Student: The target is the killer suppression protein HigA from Tannerella: MHLFFANSQLEKLCTSHERAVKKYGARCADILFYRLMQMEEAKDLVELSQQAGRFHSLAGNRKGQWACSLLGGLRLIFVPGAHGEMVLKEITAPYLTITEITDYHH

The starting antibody Fv, numbered sequentially along each chain, is: VH: EVQLVQSGAEVKKPGASVKVSCKASGYNFTFSIMHWVRQAPGQGLEWIGGIMPFVNRIVYRRKFQGRVTMTADTSTSTVYMELSSLRSEDTAVYYCARHGTRPGDIVWGQGTLVTVSS VL: DVQVTQSPSSLSASVGDRVTITCRSSQSVDPRRGISFLSWYLHKPGKAPQLLIYEVSKRASGVPDRFSGSGSGTDFTLTISSLQPEDFATYYCMQSSVLTLTFGQGTKVEIK

Here is the predicted structure of the unmutated complex.
Amino acid sequence: MHLFFANSQLEKLCTSHERAVKKYGARCADILFYRLMQMEEAKDLVELSQQAGRFHSLAGNRKGQWACSLLGGLRLIFVPGAHGEMVLKEITAPYLTITEITDYHH
Amino acid sequence: EVQLVQSGAEVKKPGASVKVSCKASGYNFTFSIMHWVRQAPGQGLEWIGGIMPFVNRIVYRRKFQGRVTMTADTSTSTVYMELSSLRSEDTAVYYCARHGTRPGDIVWGQGTLVTVSS
Amino acid sequence: DVQVTQSPSSLSASVGDRVTITCRSSQSVDPRRGISFLSWYLHKPGKAPQLLIYEVSKRASGVPDRFSGSGSGTDFTLTISSLQPEDFATYYCMQSSVLTLTFGQGTKVEIK
């Protein structure tokens, strides 16, 4: 799936090993990049949800959002669609937008 | 289809360097991990290092740190592994391997025989 | 660094025998976290390694059901329920962790 980022700070963290290590440490940064590779390689959310890393949809006040595990309690949060928009009818391939990295347990 | 095509066999003298190439096709080269693994005659498989081209993240096995250099050229979808200060014990078949994120998705190159002899 | 130790280093067996190979890792494997994975490979001279088992217990495509994997935490097992002539080879367990691979020293399965 094609990846988009909700803001430039997330884009820099998710595309620079040095910046990710500075904020999250080396082990967490490597896991972050592995999760991004899983998301990029998967054809759709069905395939992604079957992979290791606890890819799942969220409930409650986060309904419509998705999460996967990083190191410890850290989560990568994303939504289906480009630039956080849900205009999937005009997109021939699934898109995901990274919206948040947070220490959040559901 | 994922394919990895390696450069041909090489014969080197002790103290020289060798650079082996691995050209990839059939997947998103930038967003995949490439590994180098070797097997010396009568020995087991030995991991040398891995590269994530997306962020130019490289990890070497400690044994090879300082003698090995891995690089990626995204414009040609090619990974290189250079091993310096060669010794006879570096005689081995060298493999590149692409480890995908899908379950069980690994593809090996055909191997490159490197012979170090005086 | 992760260390992976196989046992035995070699064994002799006959066609039809049940073969068990064990693997112990210095670092725990939890496939639910998607951080570390354990795999089993078959390797014959002059050929690239062949994946048999991934994620501890899942058979790779085209691998016969006589091959099975089990284990958790740090201790893992490859079992061949009825050894066939084509199964005489060297077997490796391998632990992967994001950018690193660690192979066991190998187990050579030889004809008795």

Tutor: All structures and binding outcomes here are computational estimates, and none has been measured.

Student: Using H: and L: for the antibody's heavy and light chains, and no prefix for target residues, what do H:F54L and H:V55R do?

Tutor: They give a large predicted loss, so the starting design remains the incumbent. Both original residues rest against F33, and H:V55 also meets T15 and H17. The variant has no reliable pose, but a long, charged arginine may suit that patch poorly.

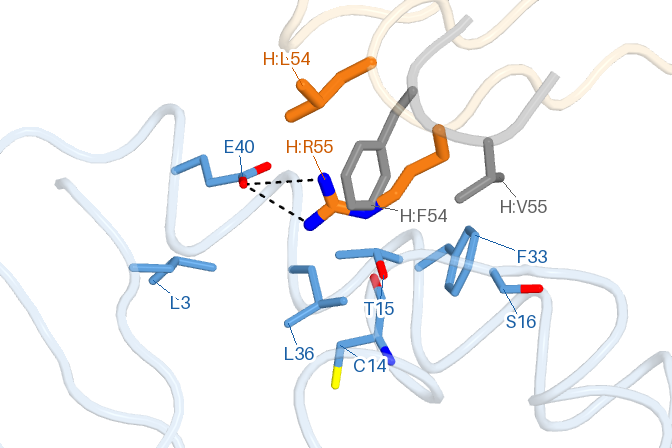
H:F54L and H:V55R near target T15 and F33, with old side chains gray, new ones orange and target residues blue. In every panel, a dashed line is a polar contact in that particular model; the text follows the consensus of the predictions, so the two can differ.

Student: What about H:M52H with L:V98T?

Tutor: The pair is predicted to be strongly deleterious and is dropped. In the incumbent, H:M52 lies against F33 and M37, and L:V98 against D30, I31 and Y34. Both mutations bring polarity to largely hydrophobic contacts, a plausible cost, though the variant cannot be placed with confidence.

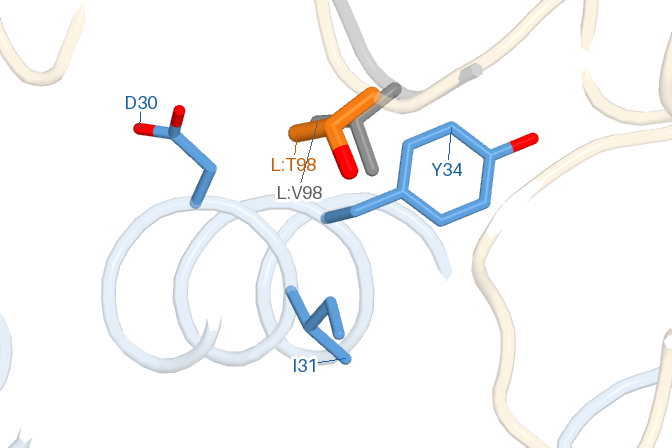
L:V98T laid onto the earlier design's pose, beside target D30, I31 and Y34.

Student: How do H:R102T, L:R32D and L:F37L fare?

Tutor: They bring a predicted gain and form the new incumbent. L:R32 only brushes the like-charged R54, whereas L:D32 makes a salt bridge with it. That may outweigh what goes: H:T102 keeps a backbone hydrogen bond to E41 but lacks arginine's salt bridges to E41 and E47, and L:L37 gives up the packing against Y34 and A52.

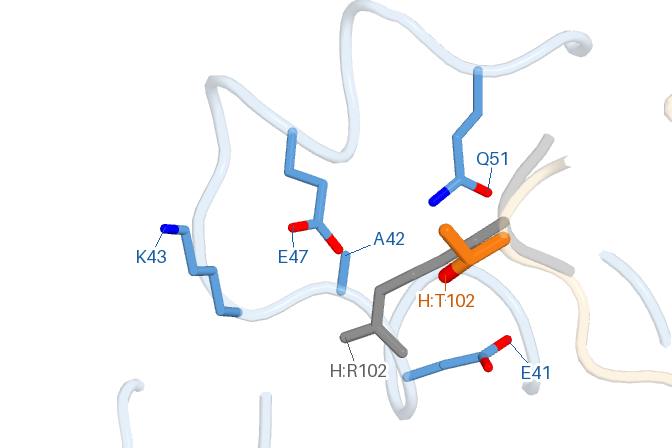
H:R102T with target E41, E47 and Q51.

Student: And L:S36K with L:V98R?

Tutor: A large predicted loss follows, and neither is kept. L:S36 has no lasting target contact, while L:V98 sits against D30 and Y34. Arginine may be too long for valine's place, but the new contacts are too uncertain to tell.

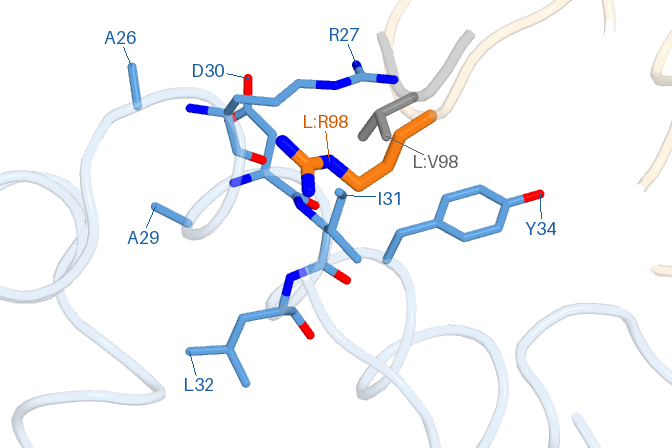
L:V98R overlaid on the earlier design's pose, near target R27, D30 and Y34.

Student: What happens with H:R57K, H:R98P and H:D105A?

Tutor: This trial is predicted to be strongly deleterious, so the incumbent stays. H:R57 lies against H17 and forms a salt bridge with D30, while H:R98 forms one with E41. No dependable pose emerges. Alanine removes a negative charge near E41, but proline cannot keep the bridge and may distort CDR-H3, and lysine may not match arginine's reach.

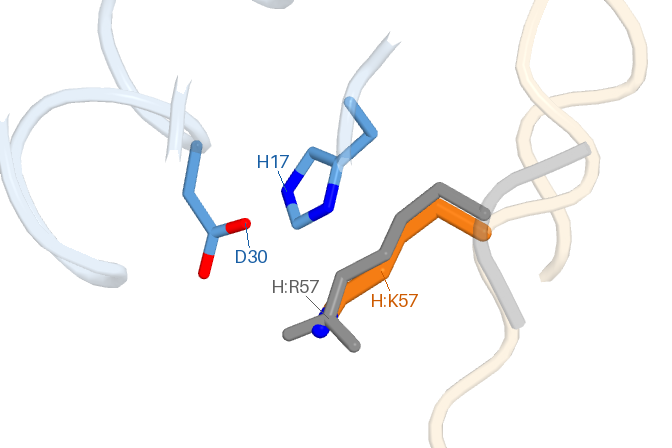
H:R57K beside target H17 and D30.

Student: Suppose the mutations are H:V55T, H:T101K and L:V98Y?

Tutor: The predicted loss is large, and all are discarded. H:T101 nestles against Y34, M37 and Q38 and hydrogen-bonds to E41, a setting that may leave little room for lysine. The valines' contacts with T15, F33, D30 and Y34 are also at stake, and without a trustworthy pose the cause stays open.

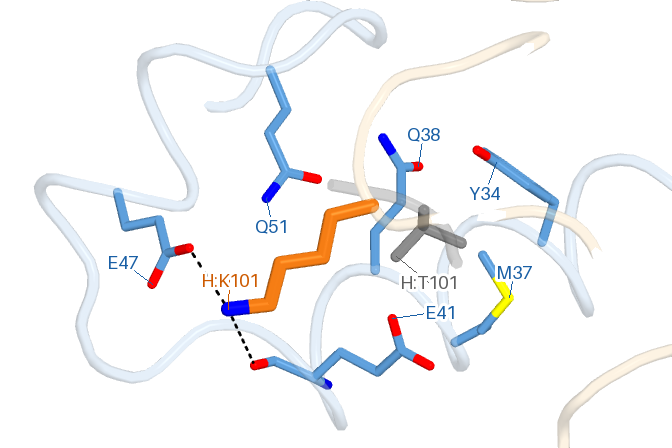
H:T101K among target Y34, M37, Q38 and E41.

Student: What of L:D32E, L:G34L and L:I35Y, all in CDR-L1?

Tutor: Together they are predicted to be beneficial and join the incumbent. L:E32 preserves the salt bridge with R54. Where glycine and isoleucine only graze the target, L:L34 now packs against A52 and L:Y35 against I31. The larger side chains seem to fill space along this loop, though no mutation can be credited alone.

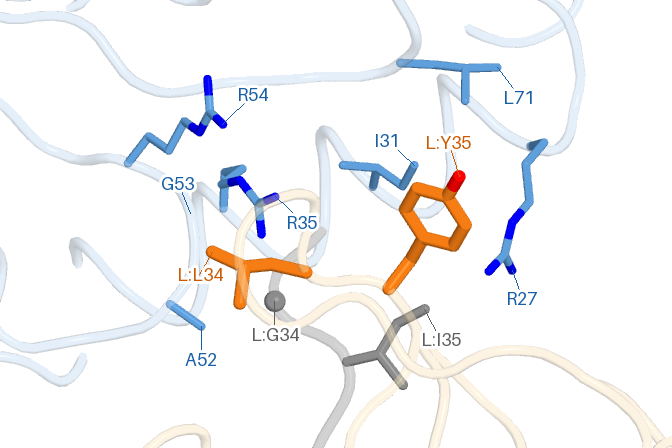
L:G34L and L:I35Y near target I31, R35 and A52.

Student: How does H:F54V with L:E55M compare?

Tutor: It shows a large predicted loss and is set aside. H:F54 rests on T15 in the incumbent, whereas the smaller H:V54 hardly reaches F33. L:M55 makes firmer contact with A52 than glutamate does, apparently too little to compensate.

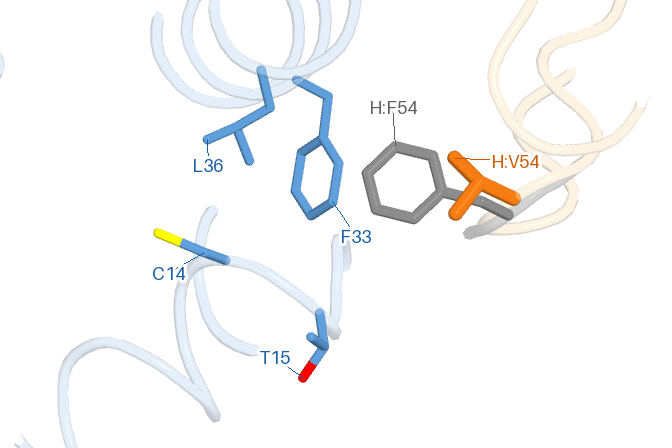
H:F54V near target T15 and F33.

Student: And H:V55I with L:L34D?

Tutor: They are predicted to be deleterious, leaving the incumbent unchanged. H:I55 keeps F33 and trades T15 for H17. Leucine's packing against A52 gives way to glancing contacts from L:D34, so a short, charged side chain may serve this surface less well.

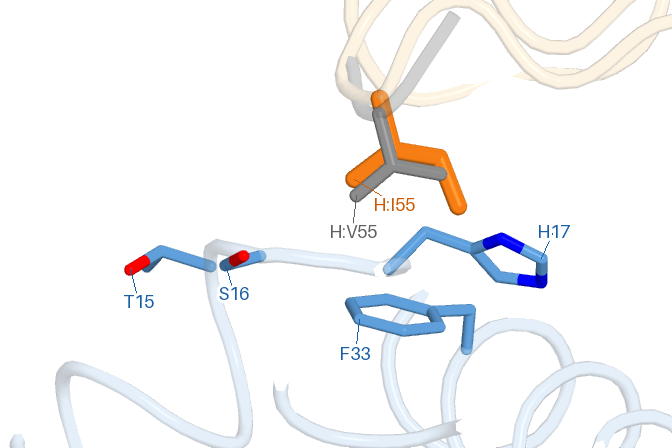
H:V55I with target T15, H17 and F33.

Student: What comes of H:T102K and L:S97D?

Tutor: A predicted gain, and both carry forward. H:T102 only skims E41 and Q51, while H:K102 reaches the acidic E47. L:D97 forms a salt bridge with R27, where serine has no stable partner. Both charges complement their surroundings, which probably helps. Elsewhere, L:Y35 gains a hydrogen bond to the backbone of target L70.

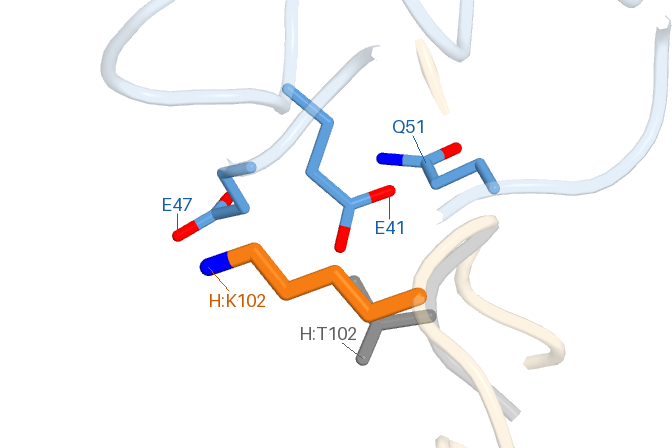
H:T102K near target E41, E47 and Q51.

Student: What if H:F54K accompanies the reversions L:L34G and L:L37F?

Tutor: That is predicted to be neutral, and the incumbent stands. H:K54 exchanges packing against F33 and M37 for a salt bridge with E40, while H:N28 loses its hydrogen bond to E40. L:G34 keeps the backbone hydrogen bond to R35 but sheds leucine's packing, and L:F37 regains A52. These trades appear to cancel.

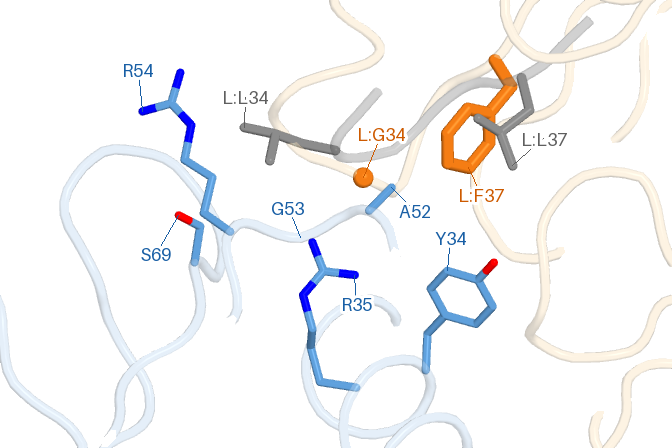
L:L34G and L:L37F with target R35, A52 and R54.

Student: How about H:K102R, H:D105T and L:Y35F?

Tutor: Essentially no change is predicted, so none is adopted. H:R102 keeps lysine's contact with E47 and adds salt bridges to E41 and E47, and H:T105 removes a like charge near E41. L:F35 still meets target I31 and L71 but lacks the hydroxyl for bonding to L70. That may offset the improvements, though the contacts do not settle it.

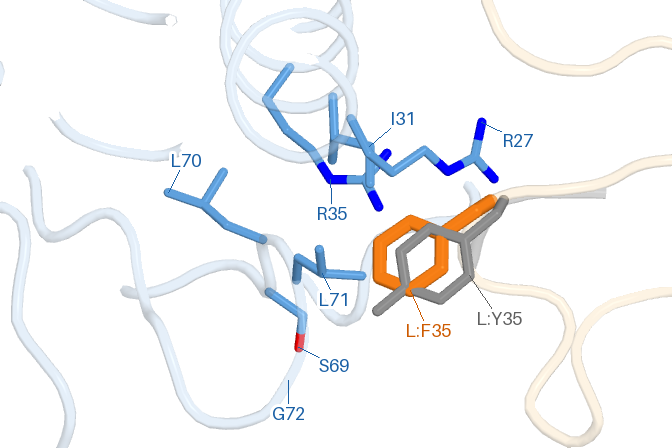
L:Y35F beside target I31, L70 and L71.

Student: What do H:R57Q and L:D97R do?

Tutor: They produce a large predicted loss and are rejected. The incumbent pairs H:R57 with D30 and L:D97 with R27. The variant's placement is uncertain, but glutamine has no charge to offer D30, and arginine would be expected to repel R27.

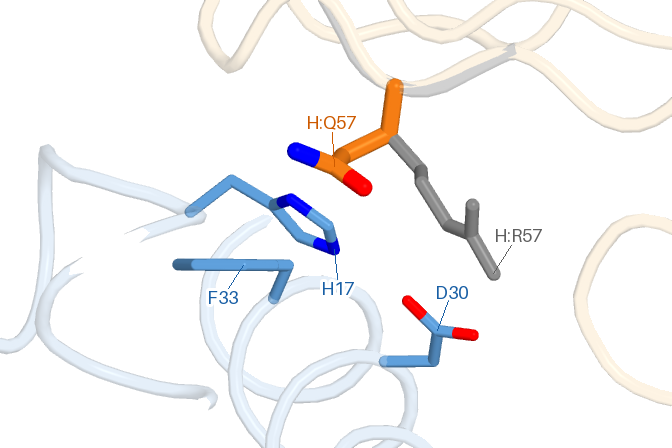
H:R57Q laid onto the earlier design's pose, near target H17 and D30.

Student: And H:M52W, H:D105N and L:L34H?

Tutor: The combination is predicted to be deleterious and is not retained. H:W52 keeps F33 but shifts from M37 to Y34. L:H34 preserves leucine's contacts except S69, and H:N105 removes the negative charge beside E41. Altered packing may cost more than that relief provides.

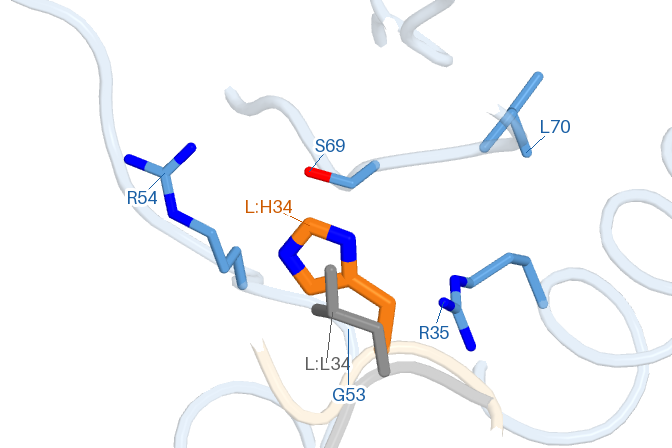
L:L34H with target R35, G53, R54 and S69.

Student: What about H:F31K, H:M52F and H:F54R?

Tutor: They yield a predicted loss, so the incumbent holds. H:F52 adds Y34 to methionine's contacts. H:K31 and H:R54 both form salt bridges with E40, replacing rings that lie against E40 and against F33 and M37, respectively. However, H:N28 loses its hydrogen bond to E40 and H:R98 its bridge to E41, suggesting that the new interactions displace existing ones.

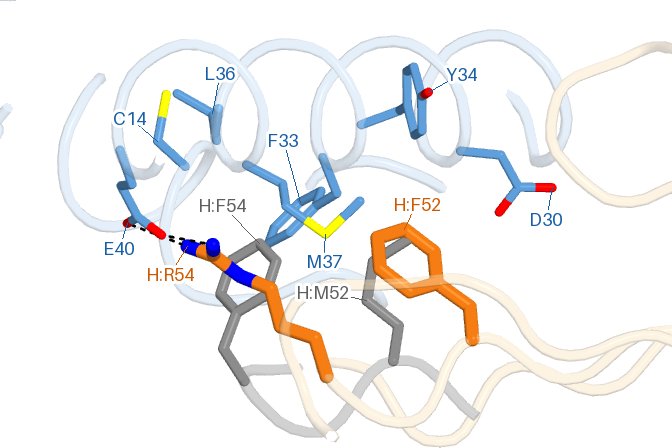
H:M52F and H:F54R near target F33, Y34, M37 and E40.

Student: Which design is best overall?

Tutor: The incumbent, with a large predicted gain over the start and a confidently modelled interface. Its net mutations are H:R102K, L:R32E, L:G34L, L:I35Y, L:F37L and L:S97D, giving: VH: EVQLVQSGAEVKKPGASVKVSCKASGYNFTFSIMHWVRQAPGQGLEWIGGIMPFVNRIVYRRKFQGRVTMTADTSTSTVYMELSSLRSEDTAVYYCARHGTKPGDIVWGQGTLVTVSS VL: DVQVTQSPSSLSASVGDRVTITCRSSQSVDPERLYSLLSWYLHKPGKAPQLLIYEVSKRASGVPDRFSGSGSGTDFTLTISSLQPEDFATYYCMQSDVLTLTFGQGTKVEIK

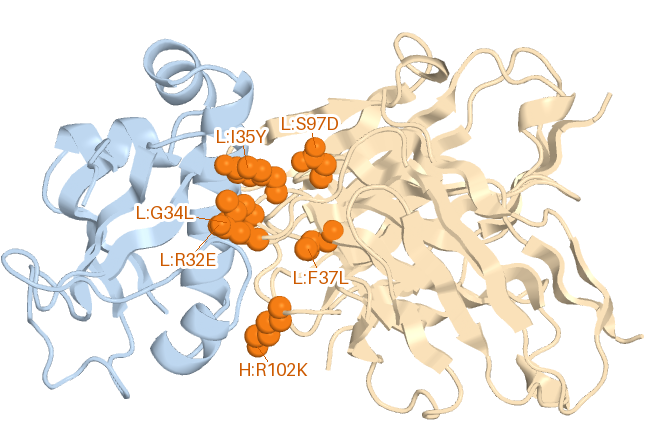
The final complex, with the target pale blue, the binder pale orange and side chains that differ from the start as orange spheres.

Student: What does this target want from a binder?

Tutor: Mutations always come in groups here, so individual preferences are inferences. The predictions favor a hydrophobic center on F33, Y34 and M37, supplied by H:I33, H:M52, H:F54, H:V55 and L:V98, with the compact H:T101 also hydrogen-bonding to E41.

Around it they favor complementary charges: H:R57 for D30, H:R98 for E41, lysine or arginine at H:102 for E47, and acids at L:32 and L:97 for R54 and R27. In CDR-L1 they lean toward leucine at L:34 and an aromatic ring at L:35, against target I31 and L71.

They argue against replacing H:M52, H:V55, H:R57 or L:V98, since every trial that does so shows a predicted loss, even with conservative substitutions. They also disfavor smaller aliphatic residues at H:54, a positive charge facing R27, and crowding E40 with basic residues at the expense of existing contacts.